# Changes to a minibinder against a TIGR01784 family transposase/invertase

The target was a transposase/invertase (TIGR01784 family) from Candidatus Kentron sp. FW, possibly a single domain of it.

Target sequence: MLAAGTRYIWVVRLMGPQRVEVHTKDAPMRILSATDTLEAPGILRNPVPVQALFDRKEANRVTLRNLLQREGYEDLEAVLREGREEGREIGRKAGLQEGERKGEMKGKEEGRKEKAVEIARVALAKGMEVGLVAEISGLSEAEVRGL

Starting binder, 89 residues: MSEEEEVLELDDRFEFDEATGLYRVVVELPGAGELVIFIDEPEDNPVDHILVRVEGDQLVFELIPADPEAKPRTIRLPVPPNPRRYRRQ

Structure prediction before any mutation:
Amino acid sequence: MLAAGTRYIWVVRLMGPQRVEVHTKDAPMRILSATDTLEAPGILRNPVPVQALFDRKEANRVTLRNLLQREGYEDLEAVLREGREEGREIGRKAGLQEGERKGEMKGKEEGRKEKAVEIARVALAKGMEVGLVAEISGLSEAEVRGL
Amino acid sequence: MSEEEEVLELDDRFEFDEATGLYRVVVELPGAGELVIFIDEPEDNPVDHILVRVEGDQLVFELIPADPEAKPRTIRLPVPPNPRRYRRQ
């Protein structure tokens, strides 16, 4: 008879194959083997592989997940995923900053040249000599002749 | 986790249950109810007694054999994250 507040009963059987009999209030008894996983929703946050009851390495894996969850990570994969996202964001910000720096410098240079060409065209249309147009616009005489 | 991972011994949580003939262990989480664990005795390696301790956020049940030449077996229950420490009774 389950006492009040008892939600799960696990019977660890050691005669013959290692197994666990699981009793719950609202389901038939289940027999779980070493390849199966124990769950106690509402009491244990993480499933426990039956093998973890008998194998320190497997038990430590579950404990690690529990400890990571105290730090706000669902599991080890979540930690690794956050590290990859941070690295990707750092690289994106660095690449974006470099792109903005190059774009601004190129834009200033192109803007100065476009203004110089406009000045040169206006001066040529007014009949100025190529040498004077180059002097006023800041373009070379070769560049002015090419207009 | 604190820098000092102490082993917490739970001397009082183990008992033999005469109704079932099994060793009975209760894992209590306040407000969530109980998980009760029964441990069957191996026929080919009878158990003299079971020791219970806390080791690195695991409950460790050490099955001490009646045969002094046999090695103890262990059963480990990893505890959930953010549990309150088990209270000594």

Nothing here rests on measurements; every structure and every effect on binding is a prediction.

## L35→Y, F38→W and P81→S

From what the model said, L35→Y, F38→W and P81→S together likely weakened binding. In the starting design, binder L35 and F38 lay on the third strand, which paired with a target strand. L35 packed against target Y8, W10 and I43, F38 against target I9 and V11, and the loop residue P81 against target R45 and N66. The variant had no reliable pose. The larger rings may have crowded the paired strands, but no single change could be blamed.

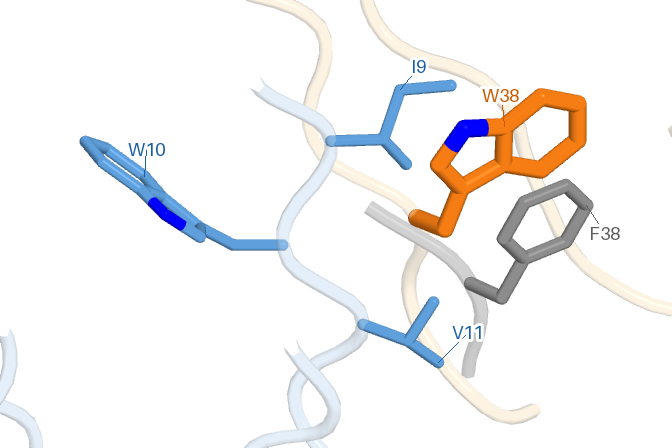
F38→W beside target I9, W10 and V11, with the old side chain gray, the new one orange and target residues blue. Only one of the repeated predictions is pictured each time, with dashes for its possible hydrogen bonds; the text goes by what most predictions agree on, which may be fewer bonds.

## D40→P

The complex with D40→P was predicted to be looser than with the current lead, still the starting design. Binder D40, in the loop after the third strand, made a backbone hydrogen bond with target V12 and a salt bridge with target R13. Proline has neither a charge nor a backbone NH, so it could have disturbed both, though the model could not place this variant with confidence.

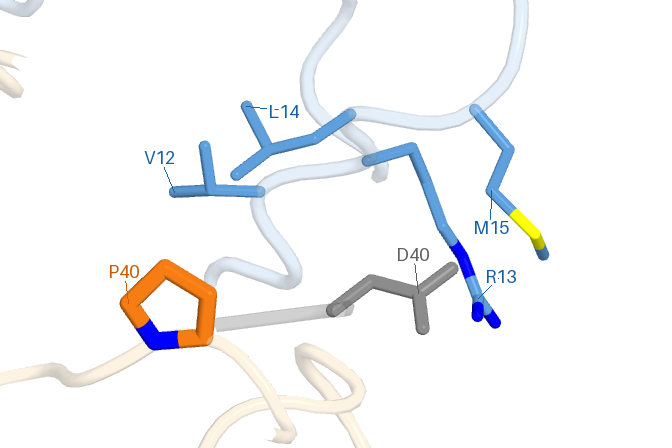
D40→P laid onto the earlier design's pose, near target V12, R13, L14 and M15.

## D40→N

The predicted binding verdict for D40→N was a change for the worse, again without a dependable pose. Asparagine keeps aspartate's approximate shape and an ordinary backbone but drops the negative charge. That pointed to the salt bridge with target R13 as the likely reason aspartate suited this spot.

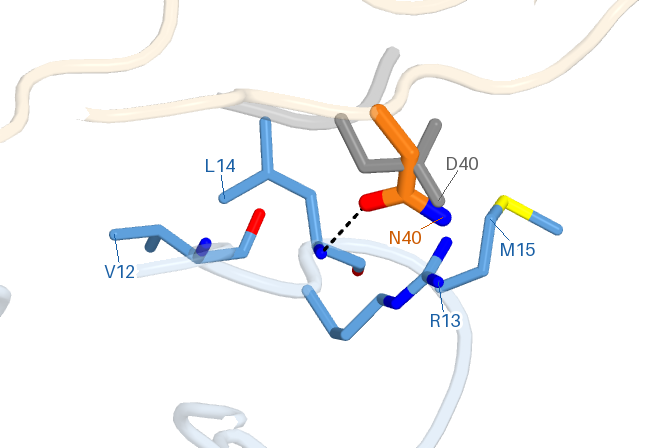
D40→N near target V12, R13, L14 and M15.

## L35→E

Variant L35→E showed a loss in computed affinity. The binder's leucine had rested on a hydrophobic patch formed by target Y8, W10 and I43. No trustworthy pose emerged for glutamate, but burying a carboxylate without a partner is costly and would plausibly explain the loss.

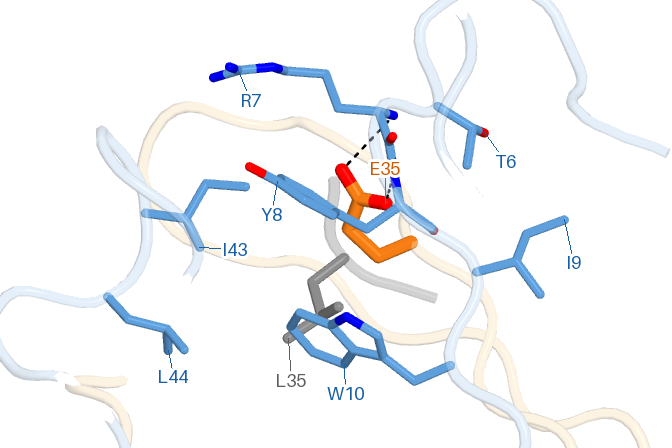
L35→E among target residues including Y8, W10, I43 and L44.

## T74→R

With T74→R, recognition of the target was expected to continue about as before. This position on the binder's sixth strand only grazed target L53 and F54, whether it held threonine or arginine. Neighboring binder I75 lost its contact with target L53, at no evident cost. The starting design remained the lead.

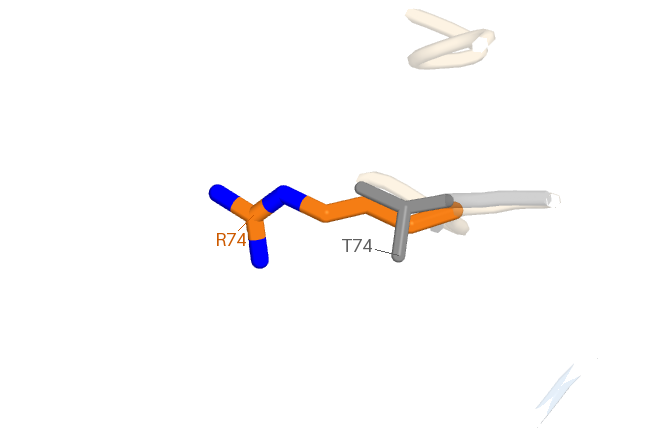
T74→R, with no target residue close enough to be drawn.

## E43→Q

According to the model, E43→Q likely had little effect on binding and was not kept. Both side chains at this binder loop position lay against target M15. Methionine offers no charge to pair with, which probably made this carboxylate dispensable in a way that binder D40's was not.

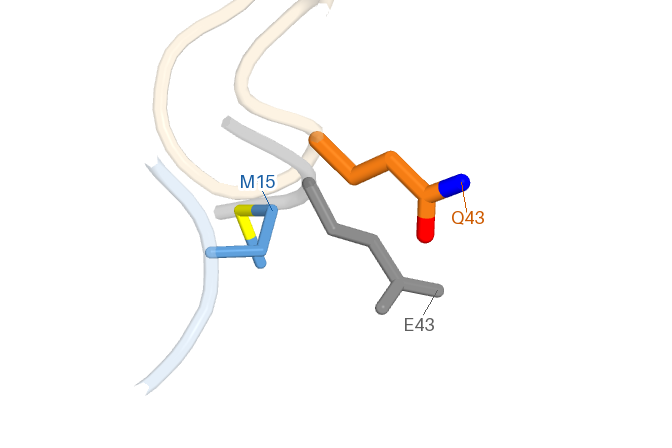
E43→Q next to target M15.

## G33→A, D40→F and P81→M

The binder bearing G33→A, D40→F and P81→M was predicted to form a looser complex than the current lead. Binder G33, on the third strand, had lightly brushed target G5, R7 and I43, while P81 had touched target R45 and N66. Phenylalanine at 40 removed the charge facing target R13. With three changes and an uncertain pose, the cause could not be pinned down from this variant.

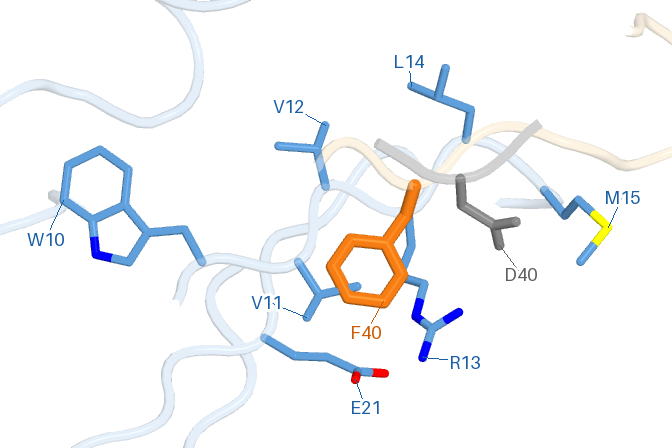
D40→F laid onto the earlier design's pose, with target residues including V12, R13, L14 and M15.

## D40→F

For D40→F alone, the modelled verdict was weaker binding, and the pose was again unresolved. This change was therefore enough to hurt without the other two. Proline, asparagine and phenylalanine differ widely in shape, yet all fared worse at binder position 40, and none can form a salt bridge with target R13.

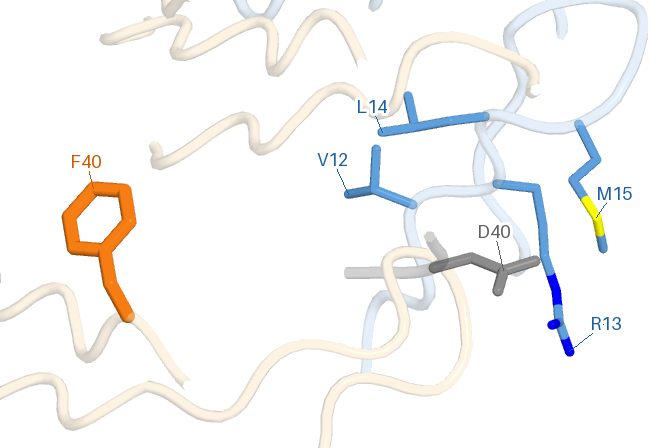
D40→F laid onto the earlier design's pose, near target V12, R13, L14 and M15.

## R76→Y

Variant R76→Y gained predicted affinity and became the current lead. Binder R76, on the sixth strand, had made a backbone hydrogen bond with target L53 and packed on target R56 and A59, putting two positive charges close together. Tyrosine kept those contacts and spread its packing to target L53, F54 and D55. A broad, neutral ring probably covered this surface better while relieving that repulsion.

Contacts shifted elsewhere too. Binder R73 gained a hydrogen bond to the backbone of target L14, and binder D57 packed on target L67. Less favorably, binder R53 came near the like charge of target R56, and binder Q58 and I75 lost touch with target A59 and L53, respectively.

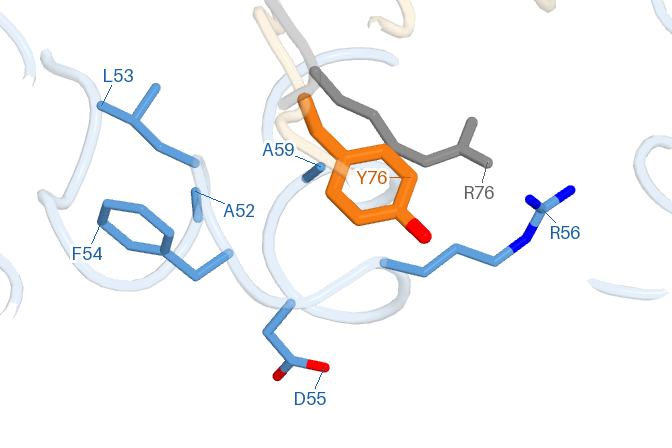
R76→Y with the old binder laid onto the new pose, beside target A52, L53, F54, D55, R56 and A59.

## V36→I

Adding V36→I was expected to leave recognition essentially unaltered, so the lead kept valine. Both residues, on the binder's third strand, packed on target T6 and made backbone hydrogen bonds with target Y8 and W10. Both are β-branched and suit a strand, and the extra carbon found no new partner.

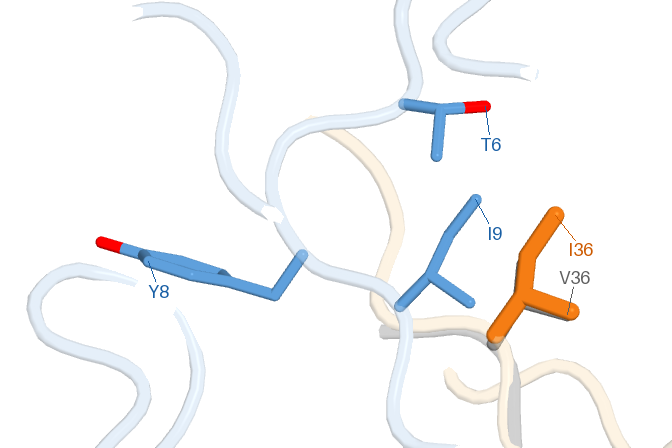
V36→I near target T6, Y8 and I9.

## P81→L

The model indicated that P81→L likely enhanced binding, and it was carried forward alongside Y76. In the current lead, binder P81 no longer touched the target consistently, and neither did the leucine replacing it. The one new contact was between binder P80 and target N66. Removing a proline may have let the loop settle differently, but the contacts did not fully explain the gain.

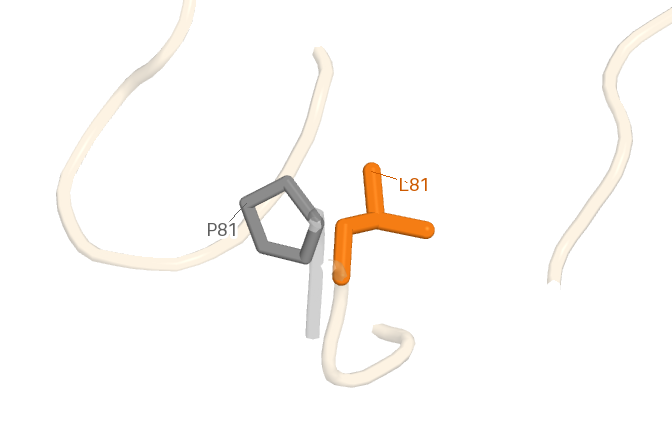
P81→L, with no target residue near enough to be drawn.

## Q58→T

The complex with Q58→T was likely no different in predicted strength from that of the current lead. Binder Q58, on the fifth strand, hydrogen-bonded with target N60 and T63, whereas the shorter threonine reached only T63. Elsewhere, binder Y86 picked up target N66, binder R85 lay against the similarly charged target R70, and binder R73 stopped packing on target L14. The bond to N60 appeared dispensable, but the change was not adopted.

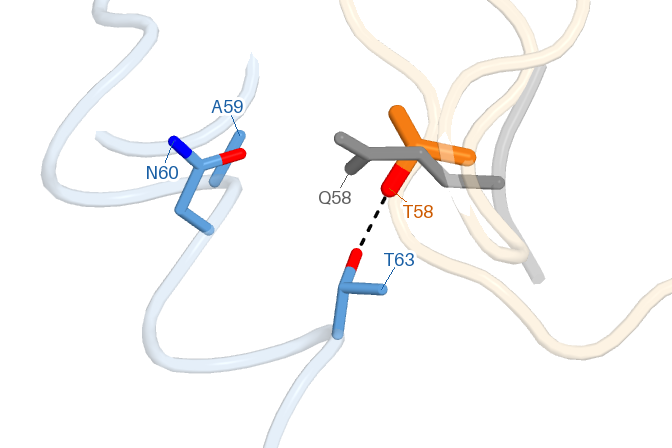
Q58→T facing target A59, N60 and T63.

## V36→I on the Y76/L81 binder

The computed binding verdict for V36→I in this background was steady. As before, binder position 36 kept its packing on target T6 and its backbone bonds to target Y8 and W10. The lead stayed as it was.

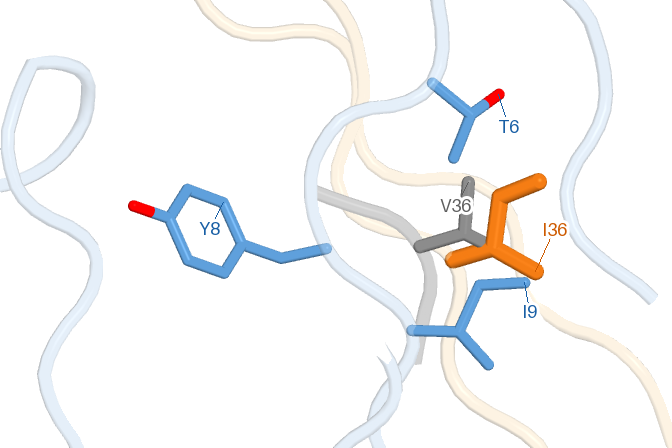
V36→I alongside target T6, Y8 and I9.

## G33→Q, L35→Y and Q58→T

The variant combining G33→Q, L35→Y and Q58→T suffered a large loss in predicted affinity and could not be placed reliably. Since Q58→T had been neutral alone, suspicion fell on the binder's third strand. Glutamine added bulk where glycine had skimmed target G5, R7 and I43, and tyrosine replaced a leucine nestled among target Y8, W10, I43 and L44. Both variants containing L35→Y fared worse, consistent with crowding, but that change was never tested alone.

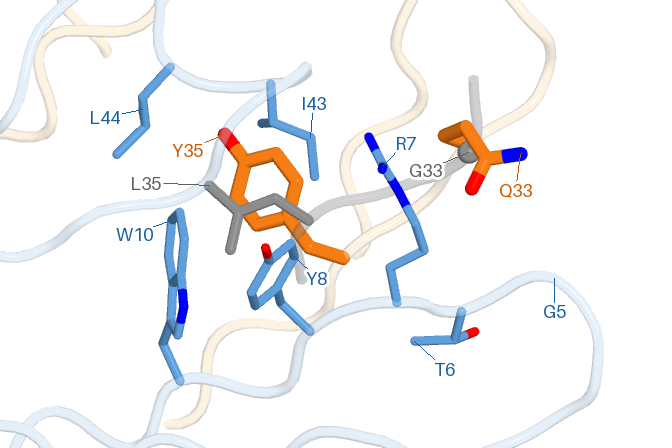
L35→Y and G33→Q with target residues including G5, R7, Y8, W10, I43 and L44.

## V79→L

With V79→L, recognition was predicted to stay about the same. Valine and leucine at this binder loop position both packed on target L44. Either seemed sufficient for that hydrophobic contact, and valine was retained.

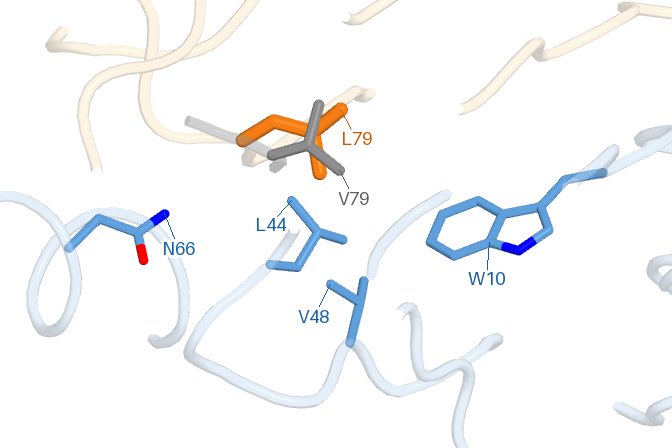
V79→L near target W10, L44, V48 and N66.

## Y76→W

Going by the model, Y76→W likely made little difference to binding. Tryptophan kept the binder's backbone bond with target L53 and covered the same residues, target L53 through R56 plus A59. This suggested that an aromatic face mattered more than tyrosine's hydroxyl. Tyrosine stayed in the lead.

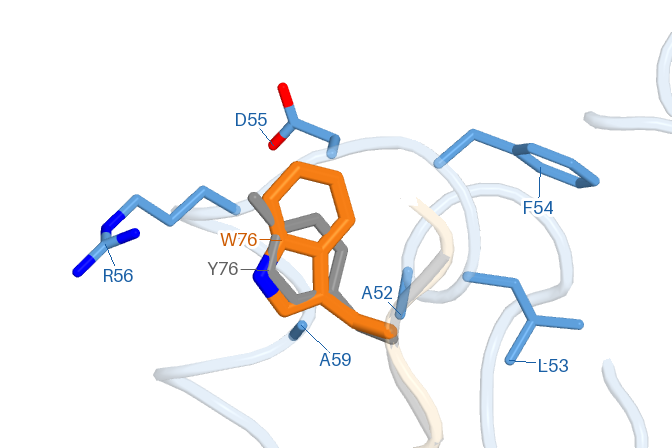
Y76→W against target A52, L53, F54, D55, R56 and A59.

## D44→M, V79→H and P80→S

The complex carrying D44→M, V79→H and P80→S, all in binder loops, was predicted to be far looser than with the current lead. Binder D44 had touched target M15, but methionine found no stable partner. H79 gave up valine's packing on target L44 and made a backbone hydrogen bond to target N66. S80 stayed against target N66 and added a backbone bond with target R45.

Binder D40 also gained packing and a hydrogen bond with target L14, while binder R73 and P78 lost their bonds to target L14 and N66, respectively. The new hydrogen bonds evidently did not compensate. Lost packing and a more flexible loop were plausible causes, though the three changes could not be separated.

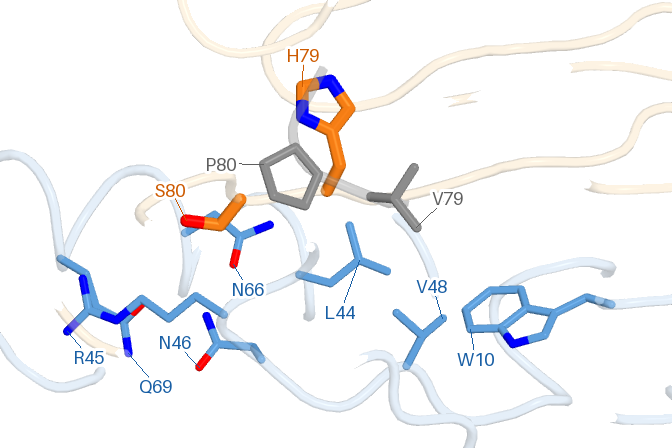
P80→S and V79→H with target residues including L44, R45, V48 and N66.

## Y76→E

The predicted verdict for Y76→E was much weaker binding, with no credible pose. Glutamate at binder position 76 might have seemed a natural partner for target R56, but it removed the ring and would have put a negative charge near target D55 and the hydrophobic L53, F54 and A59. Taken with arginine, tyrosine and tryptophan, it suggested that this site preferred neutral aromatic packing to either charge.

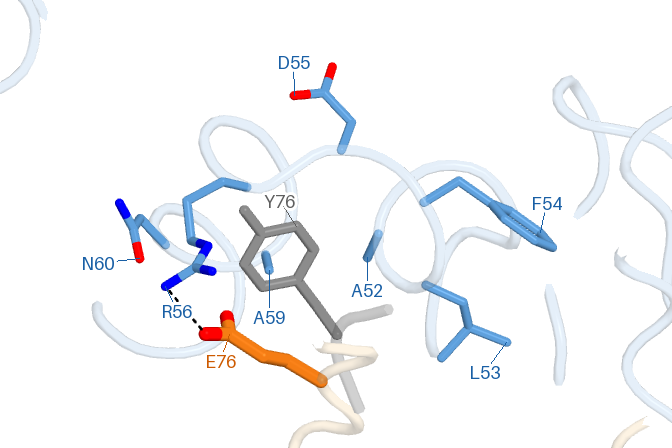
Y76→E near target residues including L53, F54, D55, R56 and A59.

## E5→D, V36→I and F38→Y

The variant with E5→D, V36→I and F38→Y gained computed affinity, and all three changes were kept. Position 5, in the binder's first helix, had no lasting target contact before or after. I36 reproduced valine's contacts, and Y38, like phenylalanine, packed on target I9 and V11 and made backbone bonds with target W10 and V12. The unchanged contacts left the gain unexplained. V36→I had twice been neutral alone, and F38→Y was a plausible contributor at the interface, but neither it nor E5→D was isolated.

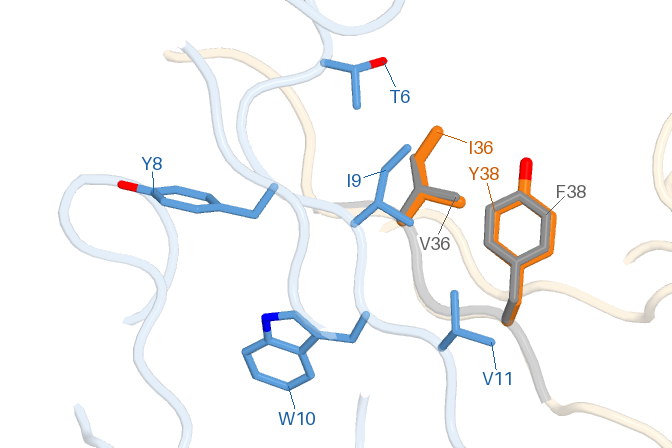
F38→Y and V36→I along target T6, Y8, I9, W10 and V11.

## What the predictions favored for this target

The best design overall carried E5→D, V36→I, F38→Y, R76→Y and P81→L. It was predicted to bind far better than the starting design, with a confidently modelled interface.

Final binder: MSEEDEVLELDDRFEFDEATGLYRVVVELPGAGELIIYIDEPEDNPVDHILVRVEGDQLVFELIPADPEAKPRTIYLPVPLNPRRYRRQ

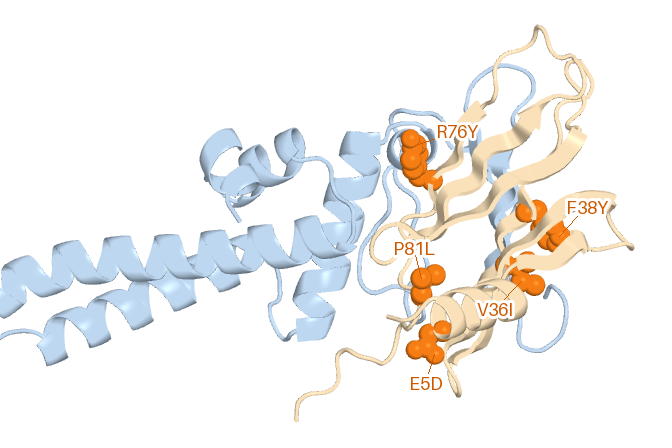
The whole final complex, with the target pale blue, the binder pale orange and side chains that differ from the start as orange spheres.

The predictions favored a binder strand paired through its backbone with target G5 to V12. Along it, the preferred residues were leucine at binder 35 for the patch around target Y8, W10 and I43, valine or isoleucine at 36, and phenylalanine or tyrosine at 38 over target I9 and V11. Aspartate at binder 40, opposite target R13, beat every replacement tried.

On the other side of the interface, they favored tyrosine or tryptophan at binder 76 against target L53 to A59, valine or leucine at 79 against target L44, and leucine over proline at 81. Binder 58 accepted glutamine or threonine as a partner for target T63, and positions 43 and 74 tolerated the changes tried. Salt bridges from binder E55 to target R56 and binder D57 to target R70 were present at the start and finish but went untested.

The predictions argued against removing the charge at binder 40, putting glutamate at 35, or placing either charge at 76. More tentatively, since the evidence came from combined changes, they also discouraged extra bulk at 33 and 35 and polar replacements at 79 and 80.